Target: 6-carboxy-5,6,7,8-tetrahydropterin synthase from a Pseudobdellovibrionaceae bacterium: MKNQNHKIPPSSPNPPIPSVELKLDFFLESARFLKFLPSTHPCAQLHGHSFKVILAFRGSIQPQIGWLEDYVVLEKKLRPILKQLDHQVLNEIPGLENPTTELICVWLYDKIKRKIKSLHQVTIRETHNTECSYPI

Starting binder, a nanobody, with residues numbered straight along the chain: QVKLQESGGGLVQPGGSLRLSCASSVPLSSFKIMGWYRQAPGKQRELVAGIFNATKAYYADSVKGRFTISRDDAKNTVFLQMNSLTTEDTAVYYCNANSTSGYGFEFYWGQGTQVTVSS

The two are predicted to dock like this:
């Protein structure tokens, strides 16, 4: 049995674990009005929106299991938060009394980030050619 | 050619009740939102109550617990039941409906009905 007291150079570092981004998208049907607009502005009137919400999660692949996050766990955590907005009048939600798309983005990010630390970004598309992302 | 026609306004004493009606020329299922707005002299028009997807009602804080929005799809009519009226409820009340089509919203307004609360 040999005992070697030589300082051995570190073995080659393990290859870096890949970093990935996982995106999930959801549709919400919500109503809102924007109270700081003149009453003649269309958005000052109560109106319905179909929002596409895109959630980006980032991190390293877990070494043995091979995923970033368990989808079942993600959906279980996300569903209660998304249900607060879906089929609701957003103005009744604390913190969304003036629910611009930008402020909805911020609200969602803050609520989801507290539960799911891998959240990187929330994107909301309210039309086919416009979107808002937070944070940047 | 969507038409909305309000009725049921009038003079009422404080504490009294009125029921406004809004008849639609098309089925109410054509709309995502129907609602009631009011405009008092010298003020901007304000949302009073709305109904979203036939099921979710919204009320302005000033009318919660006193006003009830409802709809009767068979009659193509939306109602606003107004109870415990005060002089601050004096206004012209407008019915509004909207739908989505293509790339935008279509908004429809009635002509309005006067509600006057005075002793």

The structures are modelled, and every change in binding reflects how a structure prediction model rates each mutant's interface; nothing here is measured.

## I33→F/F105→I

In the starting design, I33 in CDR1 packs against L46 and H47 of the target, while F105 in CDR3 lies on H47, G48 and H49. What happens when the two swap character, with the ring now at 33 and the branched aliphatic chain at 105?

This mutant is predicted to bind far worse, so the starting design remains the working design. The model finds no reliable placement for either new side chain. The larger F33 may crowd its site, but the two swaps come together and neither can be blamed alone.

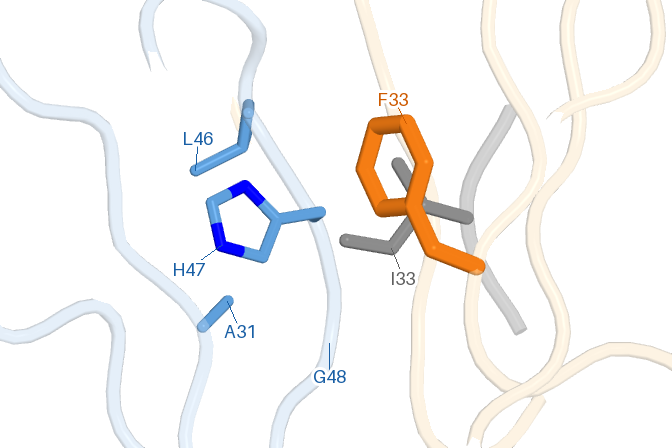
I33→F with the old side chain in gray, the new one in orange and target residues A31, L46, H47 and G48 in blue. Throughout, dashed lines are the polar contacts of just the one model drawn; the text goes by what most predictions agree on, which may be fewer bonds.

## I33→T/F107→H

I33 still packs on L46 and H47. F107, also in CDR3, covers P42, Q45 and H47. Can both positions take a more polar side chain?

They can: the pair is predicted to strengthen binding and becomes the working design. T33 keeps its packing and its side chain hydrogen-bonds to the backbone of L46. H107 gives up H47 but bonds to the backbone of P42 while still resting on P42 and Q45. Polar groups that also pack probably suit this mixed surface, though the gain belongs to the pair.

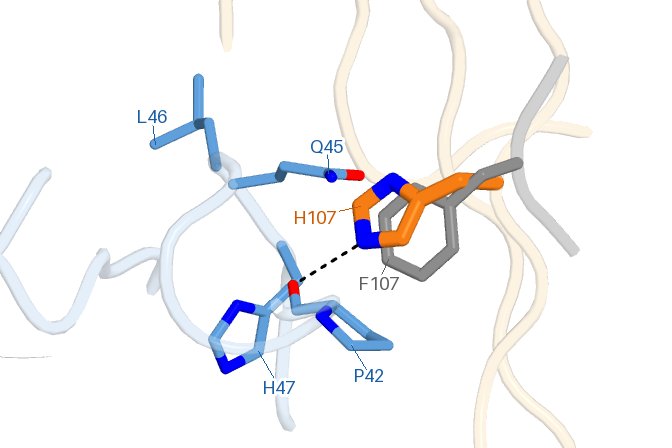
F107→H beside target residues P42, Q45, L46 and H47.

## F105→P

In the working design, F105 now sits against the target's P42, C43 and H47. What if this large ring gives way to compact proline?

The mutant is a better predicted binder, and P105 is carried forward. It touches the same three target residues, and nearby T100 gains a hydrogen bond to the backbone of G48. Perhaps the smaller, stiffer residue fills this spot with less strain on the loop.

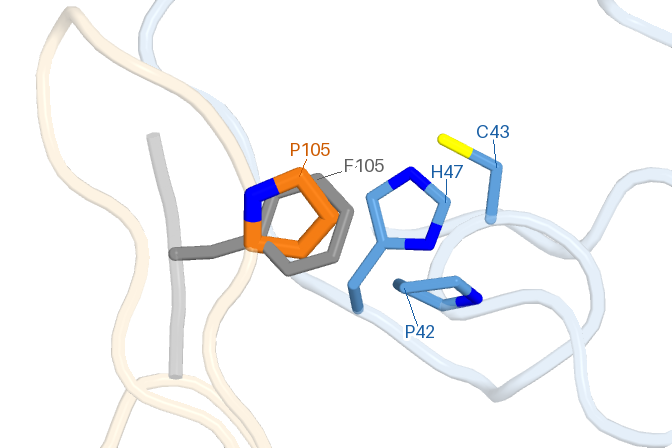
F105→P beside target residues P42, C43 and H47.

## G50→Y

G50 in CDR2 has no side chain and only grazes L46 of the target. Is there room here for a tyrosine?

Apparently not. The swap is predicted to be strongly deleterious, and the working design keeps its glycine. The model no longer places this region with any certainty, so there are no new contacts to read. The likeliest reason is size: a big ring is forced in where there was only a hydrogen.

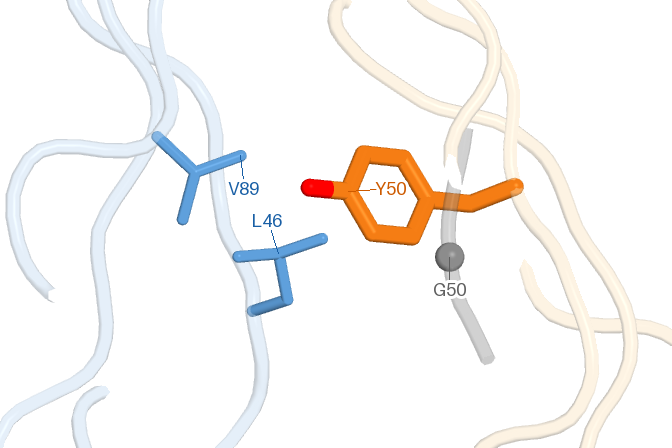
G50→Y beside target residues L46 and V89.

## M34→L

M34 belongs to CDR1 but has no lasting contact with the target. Does exchanging it for leucine matter?

The swap is predicted to be neutral, and the working design stands. L34 does not reach the target either. Both side chains are hydrophobic and of similar size, which probably explains the indifference.

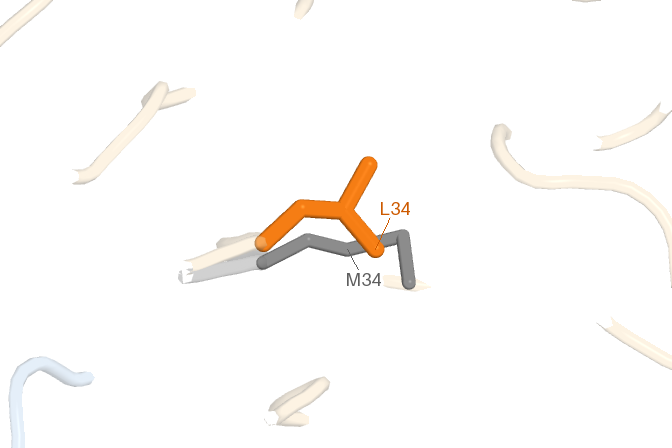
M34→L, with no target residue close enough to be drawn.

## K32→R/F52→G/Y58→W/N98→I

Four contact residues change at once. K32 forms a salt bridge with the target's E29, packs on G48 and hydrogen-bonds to S50. F52 covers E29, S30, A31, H87 and Q88. Y58 lies on F33, V89 and E92. N98 packs on H47 and bonds to the backbone of G48. Does the interface survive?

The mutant is a far poorer predicted binder and is set aside. None of the four new residues is placed dependably. Arginine keeps the positive charge, but G52 has no side chain to cover its patch and I98 cannot make N98's side-chain hydrogen bond. Those losses may matter most, though nothing here separates them.

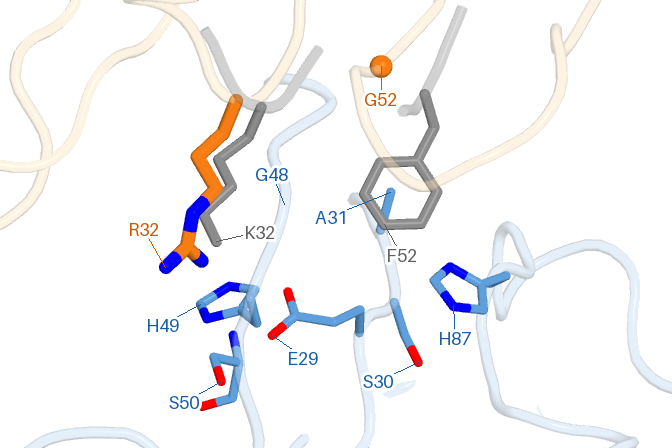
K32→R and F52→G beside target residues E29, S30, A31, G48, H49, S50 and H87.

## A54→R/T55→V/A57→L/T100→D

A54 and T55 in CDR2 make no steady contact, and A57 just grazes E92. T100 in CDR3 is busier, hydrogen-bonding to the backbone of G48 and packing on H49. What does trading all four do?

Very little: predicted binding is about the same, and the working design is unchanged. D100 loses the hydrogen bond and only skims G48, H49 and S50. Elsewhere G102 pairs backbone to backbone with H128, Y103 reaches N129, and H107 bonds to Q45. These gains may offset the loss at 100.

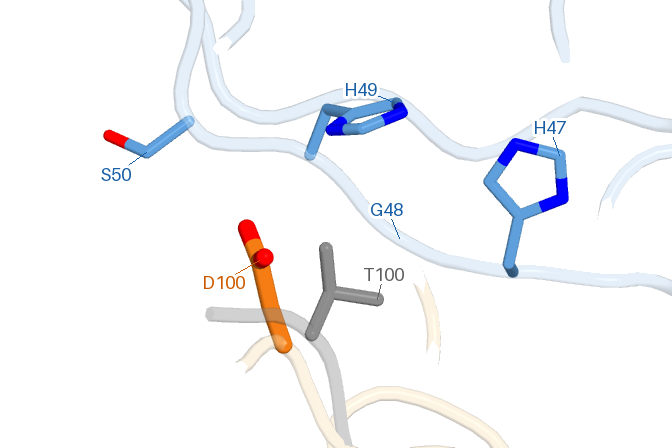
T100→D beside target residues H47, G48, H49 and S50.

## A57→K/S99→V/T100→D/E106→V

T100→D returns in new company. A57 grazes E92, S99 and E106 have no steady contact, and T100 holds G48 and H49 as before. Do these partners change the result?

This time the mutant is predicted to bind better, and all four swaps enter the working design. K57 still only grazes E92, V99 and V106 touch nothing steadily, and D100 again skims its neighbors. G102 pairs with H128, Y103 reaches N129, and Q44 packs on S39. Most of this also appears in the previous mutant, so the contacts do not explain the gain. A lysine near acidic E92 may help through charge.

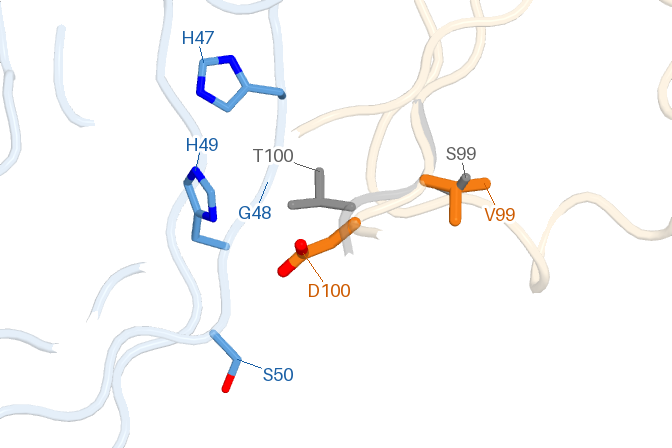
T100→D and S99→V beside target residues H47, G48, H49 and S50.

## P105→W

P105 packs on P42, C43 and H47. Would a large aromatic side chain grip this patch more firmly?

The prediction is a large loss, so P105 stays in the working design. W105 does find partners, packing on C43, H47 and H49 and hydrogen-bonding to the backbone of G48. But P42 is given up, as are the G102 pairing with H128 and Y103's contact with N129. The bulky ring probably disturbs the rest of the loop.

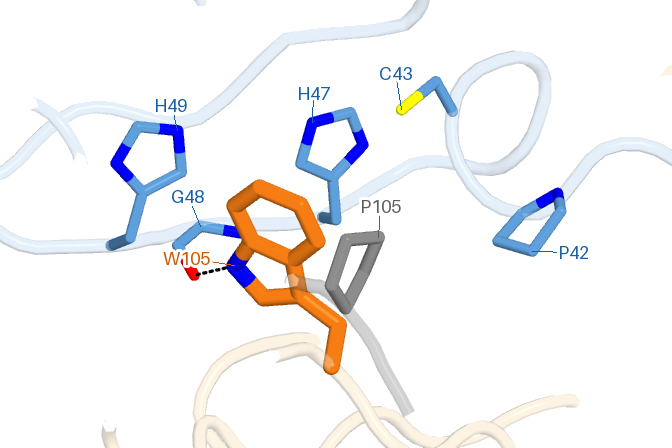
P105→W beside target residues P42, C43, H47, G48 and H49.

## Y58→W

Y58 in CDR2 lies against F33, V89 and E92 of the target. Can a larger aromatic take its place?

Yes, but without profit: predicted binding barely moves, and the working design keeps tyrosine. W58 touches the same three residues. A flat aromatic surface seems to be enough here, with the extra size adding nothing.

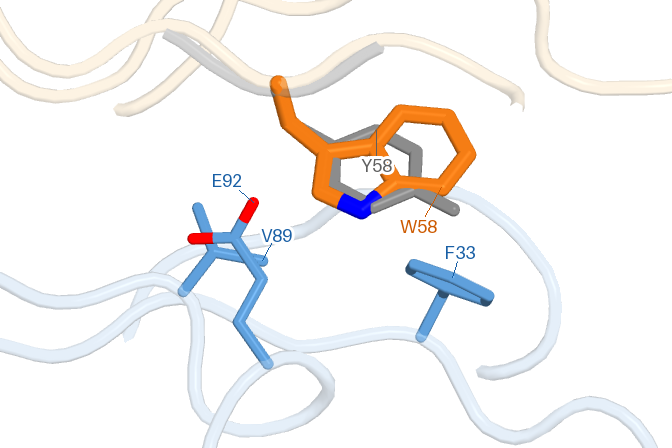
Y58→W beside target residues F33, V89 and E92.

## H107→I

H107 hydrogen-bonds to the backbone of P42 and packs on P42 and Q45. How much depends on that bond?

Not much, it seems, since the swap is predicted to be neutral and H107 is retained. I107 loses the hydrogen bond but still packs on P42 and Q45. Its greasier side chain may make up for the missing bond.

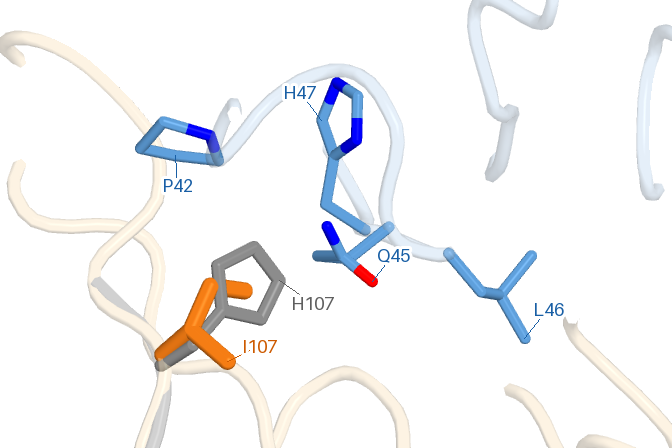
H107→I beside target residues P42, Q45, L46 and H47.

## D100→L/P105→L

D100 skims G48, H49 and S50, while P105 packs on P42, C43 and H47. What if both become leucine?

The double mutant is predicted to weaken binding, and the working design holds. L105 keeps all three contacts and L100 packs on H49. However, K32 leaves G48, G102 loses its pairing with H128, and Y103 no longer packs there. A greasy side chain may suit the polar surroundings of position 100 poorly, but the two swaps are not separated.

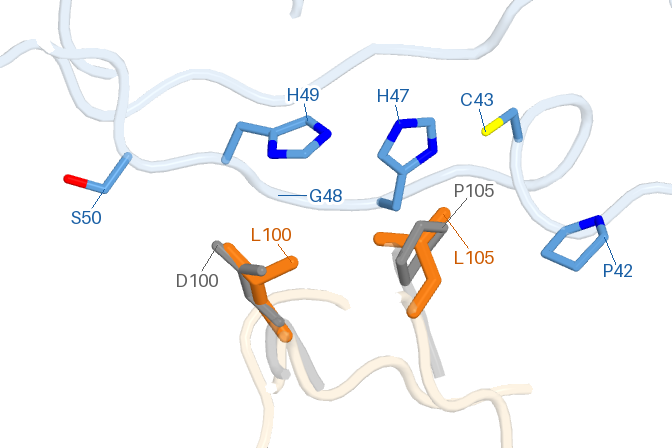
P105→L and D100→L beside target residues P42, C43, H47, G48, H49 and S50.

## Y58→A/D100→Y

Y58 again covers F33, V89 and E92, and D100 skims G48, H49 and S50. Can the aromatic ring move from one position to the other?

Predicted binding falls sharply, and neither swap is kept. A58 still meets V89 and E92 but loses F33. Y100 packs on H49, and K64 gains a salt bridge with E92, yet G102 loses its pairing with H128 and Y103 its contact with N129. Removing the ring at 58 probably hurts, though Y100 may share the blame.

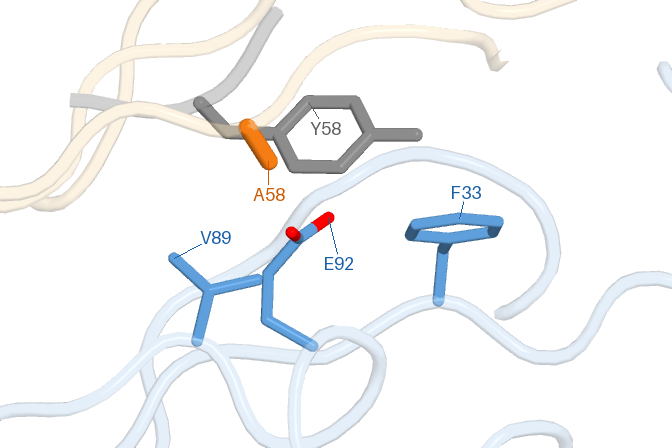
Y58→A beside target residues F33, V89 and E92.

## K32→T/G50→F/K56→H/D100→T

K32 holds E29 by a salt bridge and packs on G48. K56 hydrogen-bonds to Q88 and packs on it. G50 grazes L46, and D100 skims G48, H49 and S50. Does the interface tolerate this set?

It is predicted to bind far worse, leaving the working design as it was. The model cannot settle any of the four new residues. T32 cannot replace lysine's charge opposite E29, and F50 puts bulk where glycine had none; either could contribute.

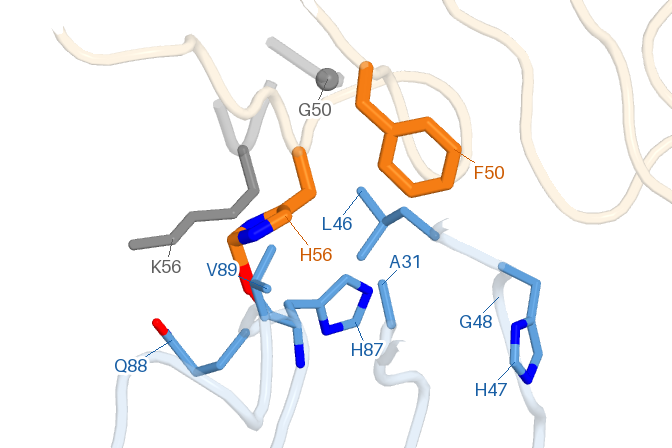
K56→H and G50→F beside target residues A31, L46, H47, G48, H87, Q88 and V89.

## T33→N/G50→H/S101→G/Y103→V

T33 bonds to the backbone of L46 and packs on L46 and H47. G50 grazes L46, S101 grazes H128, and Y103 packs on H128 and N129. What follows when all four change?

The result is a much poorer predicted binder, and the working design is kept. N33 retains the hydrogen bond but not the packing, H50 presses on L46, and G101 and V103 have no steady contact. Framework residue L47 also leaves F33. Losing the aromatic ring at 103 and adding bulk at 50 are both plausible causes.

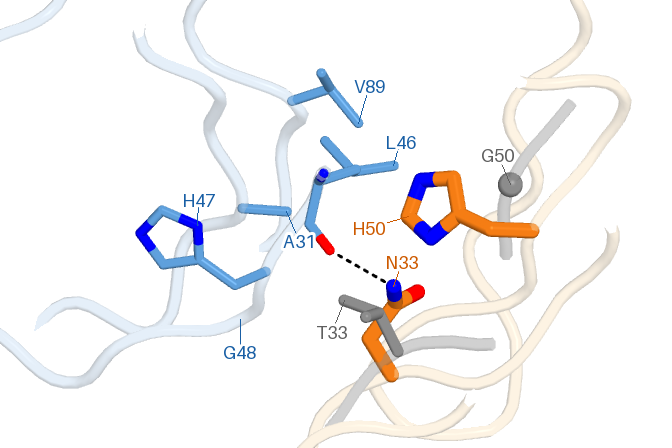
T33→N and G50→H beside target residues A31, L46, H47, G48 and V89.

## G50→N

G50 grazes L46. Is a smaller, polar side chain acceptable here?

The swap alone is predicted to be deleterious, so glycine remains. N50 packs on L46, but L47 loses both F33 and L46, and K56 shifts from Q88 to V89. Even modest bulk seems to push neighboring residues aside.

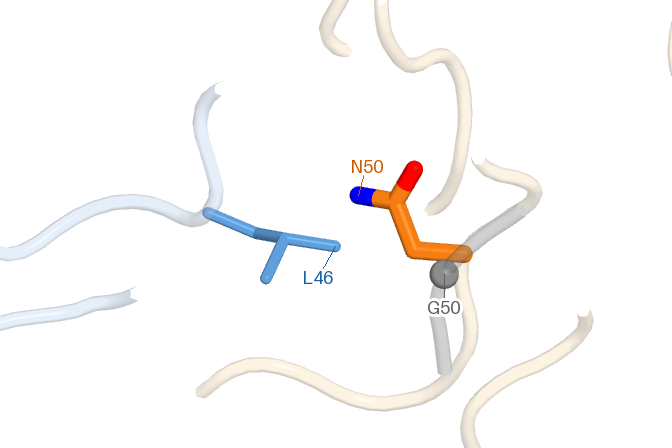
G50→N beside target residue L46.

## Y58→F/D100→T/G102→W/Y103→W

Y58 covers F33, V89 and E92, and D100 skims G48, H49 and S50. G102 pairs backbone to backbone with H128, and Y103 packs on H128 and N129. Do two tryptophans improve the hold on this edge?

The mutant is predicted to be far worse, and the working design stands. F58 keeps its contacts and T100 bonds to the backbone of G48. W102 packs on H128 but loses the backbone pairing, while W103 touches nothing steadily. The two bulky rings probably disrupt this stretch, though the swaps are not isolated.

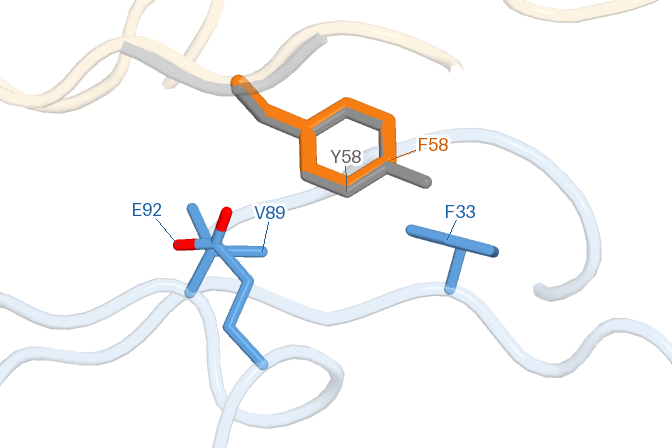
Y58→F beside target residues F33, V89 and E92.

## What this target wants from a binder

The best design overall is the one completed by A57→K/S99→V/T100→D/E106→V, on top of I33→T/F107→H and F105→P. It is predicted to bind far better than the start.

Final design: QVKLQESGGGLVQPGGSLRLSCASSVPLSSFKTMGWYRQAPGKQRELVAGIFNATKKYYADSVKGRFTISRDDAKNTVFLQMNSLTTEDTAVYYCNANVDSGYGPVHYWGQGTQVTVSS

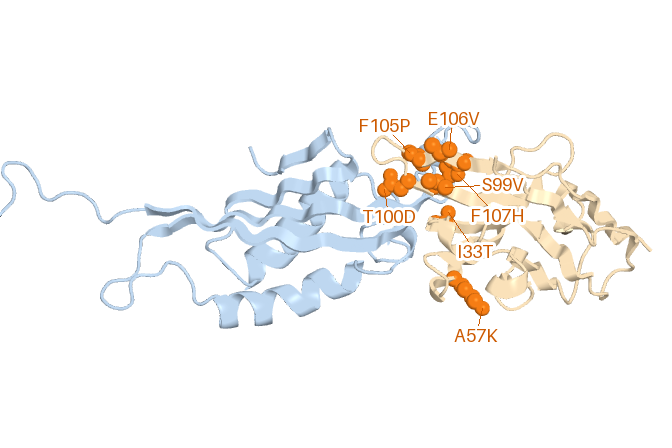
The whole final complex, with the target in pale blue, the binder in pale orange and the side chains that differ from the start as orange spheres.

The predictions favor a close fit over sheer bulk. Position 50 wants glycine: tyrosine and asparagine each hurt alone, and phenylalanine and histidine appear only in losing groups. Position 105 wants compact proline against P42, C43 and H47; it beats phenylalanine and tryptophan directly, while leucine was tried only alongside another swap.

Position 58 wants an aromatic side chain over F33, V89 and E92. Tyrosine and tryptophan do equally well, and alanine fails in company. At 33, threonine both packs and hydrogen-bonds at L46. Position 107 accepts histidine or isoleucine, so packing on P42 and Q45 seems to matter more than the hydrogen bond.

Other advice is less certain, because the swaps came in groups. It seems prudent to keep lysine at 32 facing E29 and at 56 by Q88, the broad ring of F52, and G102 and Y103 beside H128 and N129. Position 100 appears to prefer a small polar or acidic residue to leucine or tyrosine.